# Mutating a nanobody against a (p)ppGpp synthase/HD superfamily hydrolase

Target, a (p)ppGpp synthase/HD superfamily hydrolase from Hyphomicrobiales: MTYEAQLKKAIDIATKAHEGQSSKTGGPFIDHVRRVAEHVTGEDETLVAWLHDVVEKGPGWTFERLREEGFSQRVIDAVDAMSKRDGEDYFDFVRRSIESPLARPVKRADLTDNLAQMRQMGGDGGKFAEGLRILGETYPA

Starting nanobody, numbered sequentially along the chain: QVQLVESGGGLVQAGGSLRLSCAASGFTNGIYIMAWYRQAPGKEREWVAAIMAKTGSTKYADSVKGRFTISRDNAKNTVYLQMNSLKPEDTAVYYCYVEDYDDYWGQGTQVTVSA

The predicted pose of the binder on its target:
């Protein structure tokens, strides 16, 4: 499957999986996903960005179902790294996500978008700002 | 243990009012955002209103603007939804949502608005 075919499929899956979902600040959840995808530059990073919440938030989606759709194990493992597990400490989750070289730039874009959206509502950024600090300490530029 | 307890739902005639409450307890981290969602039969859960816990900034879905008011008790981790000028299309199960580092959902309270 070509990258263009994979990208179209990832967008279609994410759009359907997040249909009717709102972010915590009220906008369509798919807009968050799109902005994250727009802020990464690699082909696999873009696929991961579009899919990064599909298993966590999309009814009926599993990592096996993503494999059945034809995504590589490399992409699926990065989506798994981006998916919080039941009972996982939030900052342990952040540390696990950024250990994946493929997920890391996607996690940076995800945290950055969440921080920006919360600041637009007048929030202080909280856990998202701390997540970005952890990433910057672990992987300095 | 984190607990969210909704109350204040019920049956009301169109044009009436209800006040929903959600008491949040057991949080060890600072609460970041509190919100209300609703789900009508056969529909997706929809966001209704949110309040930033620290600043008190609020935001509303267009369908409820001017009729609903979200507020927070400064002394408690309790969020309210004052619902005025209720319409039959407001009939739904209303869910409290609270986020610290994790997100938490209440069990829901039924609001039924009769014609």

All structures and binding outcomes described here were computational predictions, and none was measured.

1. The first candidate had tyrosine in place of Asp100, a residue of the binder's CDR3 loop that only grazed the target's Lys127. It ranked lower than the starting design, which remained the current lead. The variant could not be placed reliably on the target, so it was unclear whether the lost charge or the added ring was responsible.

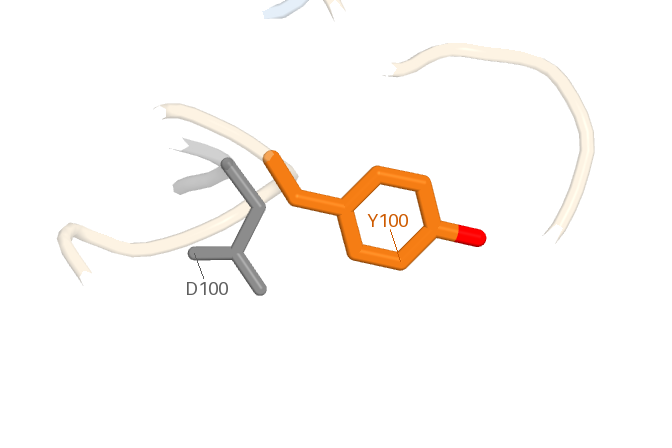
Tyrosine (new side chain, orange) in place of Asp100 (old, gray), with no target residue (blue in other close-ups) near enough to draw. These views use one predicted model apiece and draw its polar contacts as dashes; the text goes by what most predictions agree on, which may be fewer bonds.

2. In CDR1, histidine was tried in place of Asn29, which had no lasting contact with the target. The ranking was essentially unchanged, and the mutation was not kept. Histidine found no steady partner either, suggesting that this position lay outside the interface.

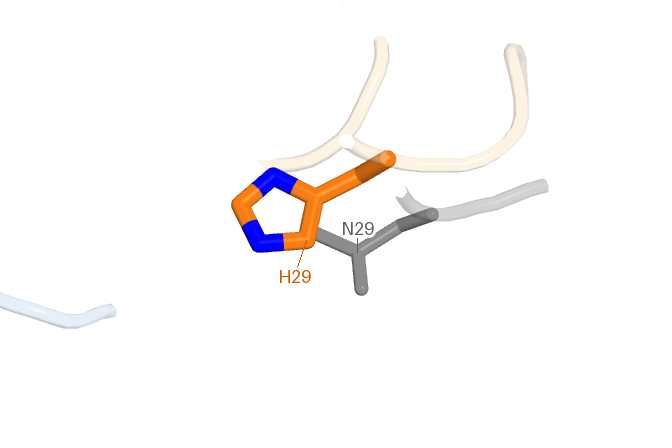
Histidine in place of Asn29, with no target residue near enough to draw.

3. This candidate carried isoleucine in place of Met52, a CDR2 residue lying against the target's Met118, Met121 and Gly123. The modelled interface improved, and the candidate became the current lead. Ile52 rested on target Met121 and Gly123 but no longer reached Met118. Isoleucine is hydrophobic like methionine but less flexible, so it may have paid a smaller price for settling against this surface.

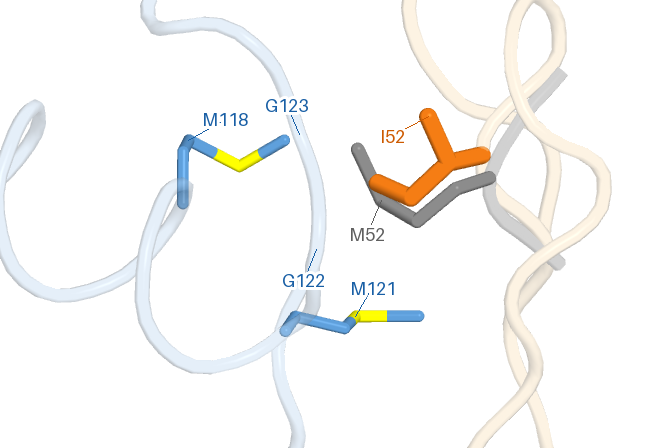
Isoleucine in place of Met52, with target Met118, Met121, Gly122 and Gly123.

4. Serine was put in place of Gly30, a CDR1 residue that did not consistently touch the target. Predicted affinity stayed about level, and glycine was retained. Serine also made no lasting contact, so its hydroxyl probably had little to contribute.

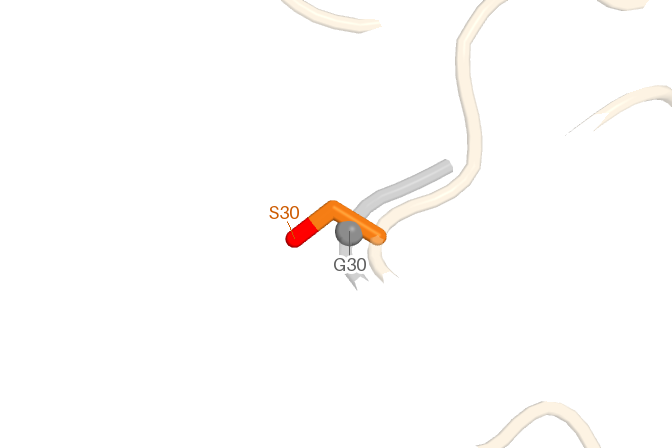
Serine in place of Gly30, with no target residue within drawing range.

5. Two CDR2 mutations came together: isoleucine in place of Ala50, which touched target Met121, and arginine in place of Thr55, which hydrogen-bonded to the backbone of target Gly122. The candidate ranked far lower than the current lead and was dropped. No dependable binding pose emerged. Both side chains had grown, making crowding plausible, but neither could be blamed individually.

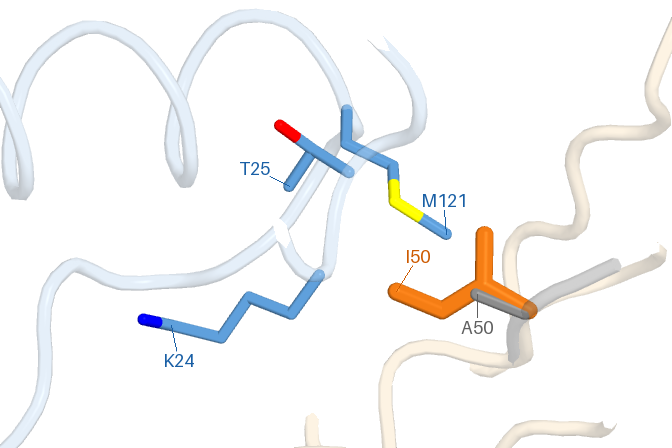
Isoleucine in place of Ala50, overlaid on the earlier design's pose, with target Lys24, Thr25 and Met121.

6. Next came valine alone in place of Thr55, the binder's hydrogen-bond partner for the backbone of target Gly122. This was expected to reduce affinity, and threonine stayed. Val55 only brushed target Met121 and Gly122, and binder Ile52 lost its contact with target Gly123. Valine has nearly the shape of threonine but lacks the hydroxyl, so the missing hydrogen bond was a likely cause.

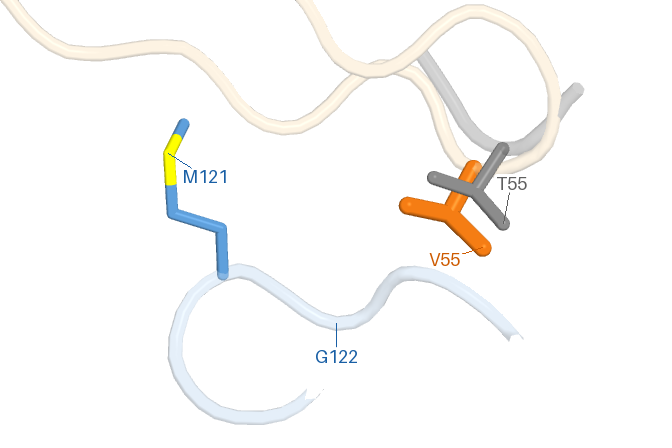
Valine in place of Thr55, beside target Met121 and Gly122.

7. Aspartate was introduced in place of Ser57, a CDR2 residue in light contact with target Met121 and Gly122. The modelled interface deteriorated sharply, and the current lead stood. Asp57 touched the same residues just as lightly, while binder Tyr97 came away from target Lys24. A carboxylate is costly to remove from water, and this one may have paid that cost without gaining a partner.

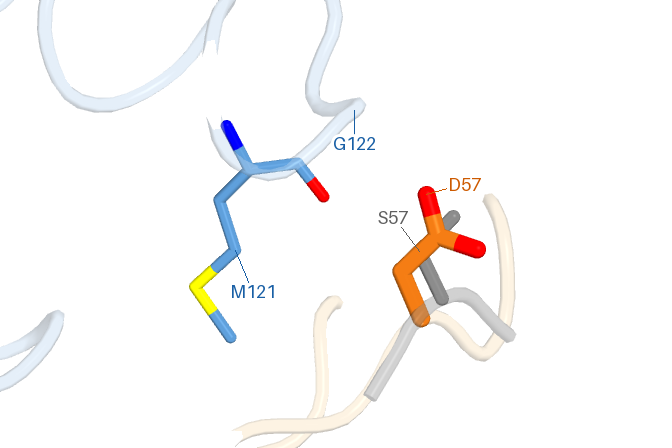
Aspartate in place of Ser57, beside target Met121 and Gly122.

8. Here the binder had tryptophan in place of Ile52, which sat against target Met121 and Gly123. A large reduction in affinity was predicted, so isoleucine was kept. The variant had no trustworthy pose. Since both methionine and isoleucine had fitted, the broad, rigid indole ring was probably too large for the space.

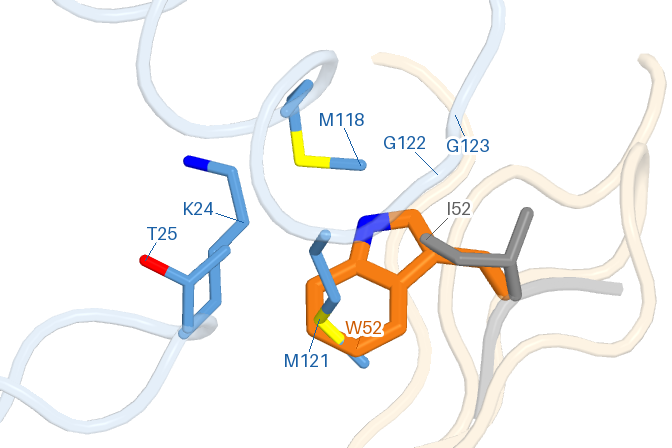
Tryptophan in place of Ile52, overlaid on the earlier design's pose, with target residues including Met118, Met121 and Gly123.

9. Threonine in place of Ser57 added a methyl group to a binder residue that skimmed target Met121 and Gly122. The candidate ranked much lower and was set aside. Thr57 lay against target Met121 and hydrogen-bonded to its backbone, but binder Ile52 lost target Gly123. The branched side chain may have nudged CDR2 out of its fit, a reminder that a new hydrogen bond need not improve a design.

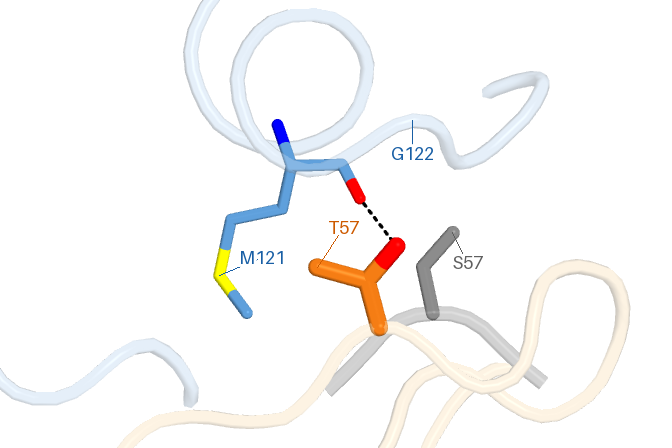
Threonine in place of Ser57, with target Met121 and Gly122.

10. This candidate combined aspartate in place of Tyr32 with leucine in place of Ile33, both in CDR1. Tyr32 had covered target Met118, Gly125 and Gly126 and hydrogen-bonded to the Gly125 backbone, while Ile33 had touched target Lys24 and Met121. The pair was expected to enhance affinity, and both entered the current lead. Asp32 met target Met118, Gly123 and Asp124 and hydrogen-bonded to the backbone of Asp124 and Gly125, and Leu33 rested on target Met118. Binder Glu44 gained target Pro59, and binder Trp47 lost target Thr25. Binder Tyr101 picked up target Gly126 and Glu130, giving up Tyr90 and a backbone hydrogen bond to Lys127. Backbone amides in a glycine-rich loop often suit a carboxylate, which might explain the gain, but neither mutation was tested alone.

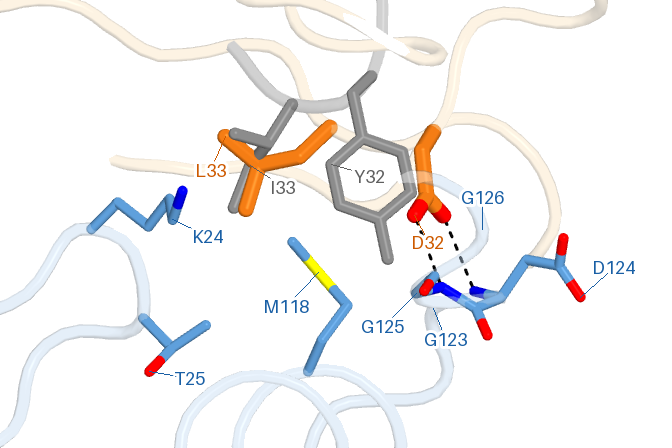
Aspartate in place of Tyr32 and leucine in place of Ile33, with target residues including Lys24, Met118 and Gly123 through Gly126.

11. Arginine was tried in place of the binder's Ile52, which now lay along target Met121, Gly122 and Gly123. The candidate ranked far below the current lead and was discarded. Its position on the target was uncertain. A long, charged side chain was presumably a poor match for a snug patch of methionine and glycine.

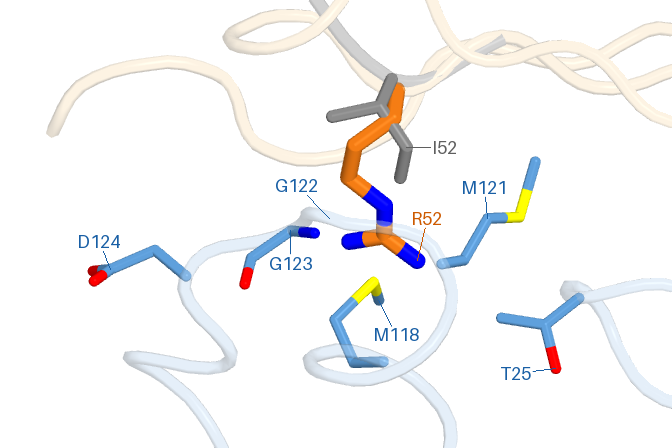
Arginine in place of Ile52, overlaid on the earlier design's pose, with target residues including Met118 and Met121 through Asp124.

12. In CDR2, asparagine went in place of Lys59, which hydrogen-bonded to the backbone of target Thr25 and leaned on target Met121. This candidate ranked higher and became the current lead. Asn59 kept the hydrogen bond without the methionine contact, and binder Trp47 regained target Thr25. The shorter, neutral side chain may have supplied the same bond while letting the neighbouring tryptophan settle.

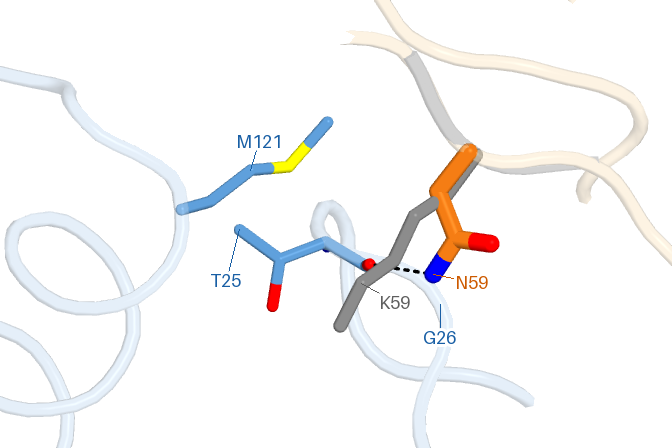
Asparagine in place of Lys59, with target Thr25, Gly26 and Met121.

13. The binder next received arginine in place of Leu33 and phenylalanine in place of Ala50. Leu33 had contacted target Lys24 and Met118, whereas Ala50 only just reached target Lys24 and Met121. Predicted affinity fell steeply, and neither mutation was kept. No reliable complex was obtained. Positive charge near target Lys24 or excess bulk at binder position 50 could have been the cause, but their effects could not be separated.

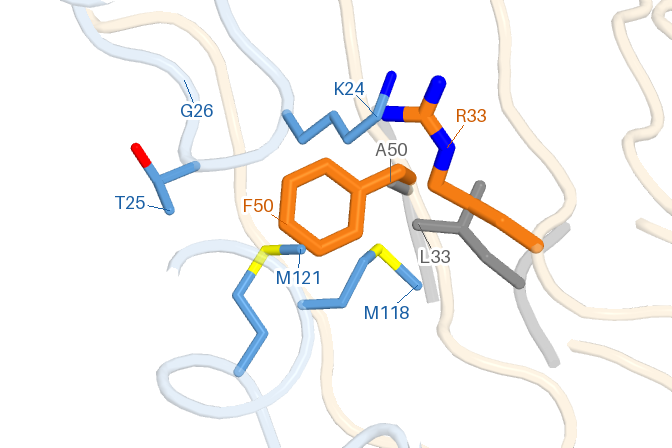
Arginine in place of Leu33 and phenylalanine in place of Ala50, with target Lys24, Thr25, Gly26, Met118 and Met121.

14. Arginine in place of Ile52 was paired with glutamate in place of Asp100. The binder's isoleucine had lain along target Met121 through Gly123, and its aspartate had grazed target Lys127. The candidate ranked far lower, leaving the current lead unchanged. It gave no convincing pose. Arginine alone had caused a large drop in candidate 11, so it probably sufficed here, and glutamate did not rescue it.

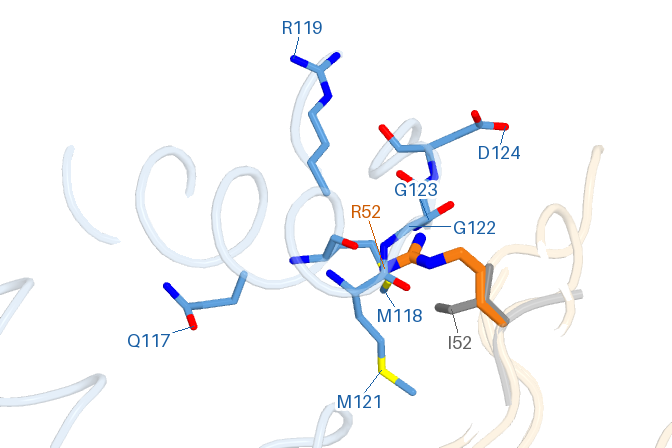
Arginine in place of Ile52, overlaid on the earlier design's pose, with target Gln117 through Arg119 and Met121 through Asp124.

15. Phenylalanine was put in place of the binder's Asn59, which hydrogen-bonded to the backbone of target Thr25. The modelled interface deteriorated greatly, and asparagine stayed. Phe59 pressed on target Thr25 and Met121 without that bond. Binder Glu44, Trp47 and Tyr97 gained contacts with target Lys57, Ser23 and Lys127, respectively. However, binder Asp32 lost target Met118, Leu33 lost target Lys24, and Trp47 lost its hydrogen bond to the Lys24 backbone. The ring seemed to have shifted the binder at the expense of its backbone anchors.

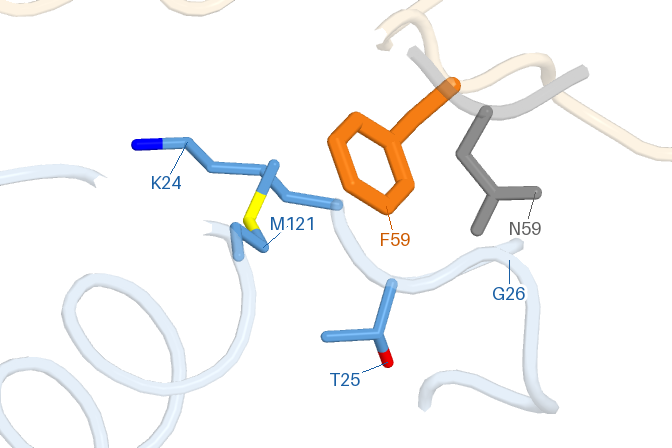
Phenylalanine in place of Asn59, with target Lys24, Thr25, Gly26 and Met121.

16. Phenylalanine in place of Tyr101 removed the hydroxyl from a CDR3 ring that lay among target Phe91, Gly126, Lys127 and Glu130. Little change in affinity was expected, and the current lead kept tyrosine. Phe101 preserved these contacts apart from Lys127, suggesting that the ring mattered more than its hydroxyl.

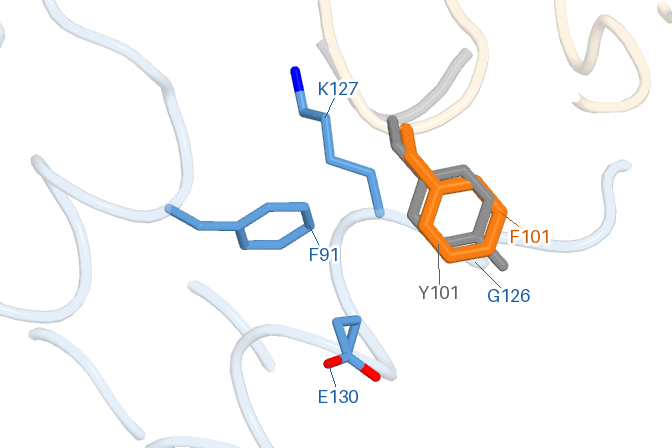
Phenylalanine in place of Tyr101, with target Phe91, Gly126, Lys127 and Glu130.

17. This candidate had valine in place of Leu33, the binder residue spanning target Lys24 and Met118. It ranked lower and was not carried forward. Val33 reached only Met118. Binder Ile52 also lost target Gly122, and binder Ser57 lost a hydrogen bond it had by then formed to the backbone of target Met121. Valine was probably too short to bridge the two target segments.

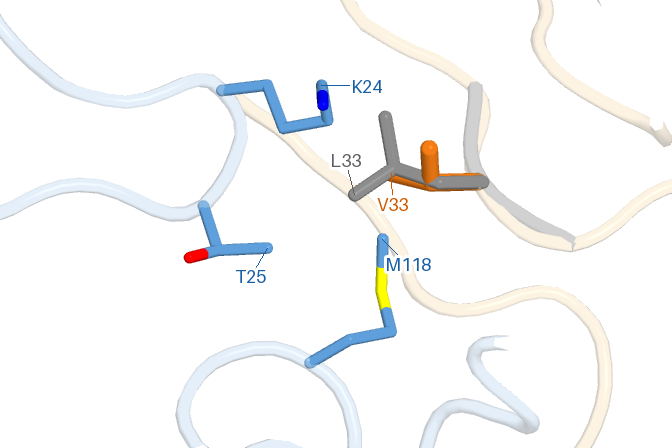
Valine in place of Leu33, with target Lys24, Thr25 and Met118.

18. Aspartate in place of Leu33 was combined with phenylalanine in place of Tyr101. The binder's leucine had touched target Lys24 and Met118, and its tyrosine target Phe91, Gly126, Lys127 and Glu130. The combination was expected to reduce affinity greatly and was dropped. Its binding pose could not be established. Because phenylalanine alone had been neutral, the likelier cause was aspartate, which put a short, charged group where leucine had supplied nonpolar packing.

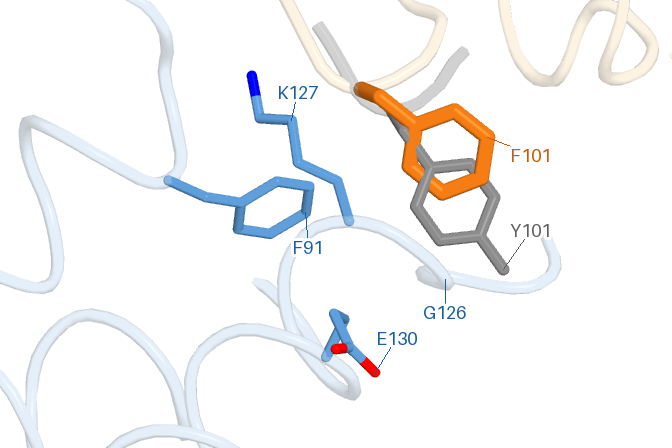
Phenylalanine in place of Tyr101, overlaid on the earlier design's pose, with target Phe91, Gly126, Lys127 and Glu130.

The best design overall was candidate 12: QVQLVESGGGLVQAGGSLRLSCAASGFTNGIDLMAWYRQAPGKEREWVAAIIAKTGSTNYADSVKGRFTISRDNAKNTVYLQMNSLKPEDTAVYYCYVEDYDDYWGQGTQVTVSA

It carried aspartate in place of Tyr32, leucine in place of Ile33, isoleucine in place of Met52 and asparagine in place of Lys59. It ranked far higher than the starting nanobody, and its interface was predicted with confidence.

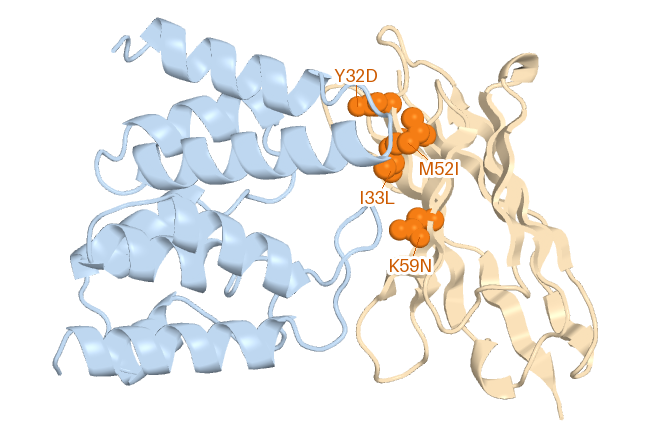
The final complex, with the target pale blue, the binder pale orange and the side chains that differ from the start as orange spheres.

The predictions favored a binder that combined compact hydrophobic packing with hydrogen bonds to the target's backbone. Along the target stretch from Met118 to Gly125, this meant medium-sized aliphatic side chains at binder positions 33 and 52, flanked by the small polar Thr55 and Ser57. Binder Asp32 bonded to the backbone of target Asp124 and Gly125, although its benefit was seen only together with Leu33.

On the target loop from Ser22 to Gly26, the favored design used framework Trp47 and a short polar residue, Asn59, to engage the backbone. In CDR3, either aromatic ring tried at position 101 served against target Phe91. Binder Glu99 formed salt bridges with target Lys24 and Lys127, and binder Asp102 bonded to the backbone of target Tyr90 despite the like charge of target Asp89 nearby. Trp47, Glu99 and Asp102 were never varied, so their importance was inferred from contacts alone.

The predictions argued against tryptophan or arginine at binder position 52, an aromatic ring at 59, a shorter or probably a charged residue at 33, valine at 55, tyrosine at 100 and even modest enlargement of Ser57. Bulk at position 50 was suspect but was tested only alongside other mutations, and the changes at 29 and 30 offered no advantage.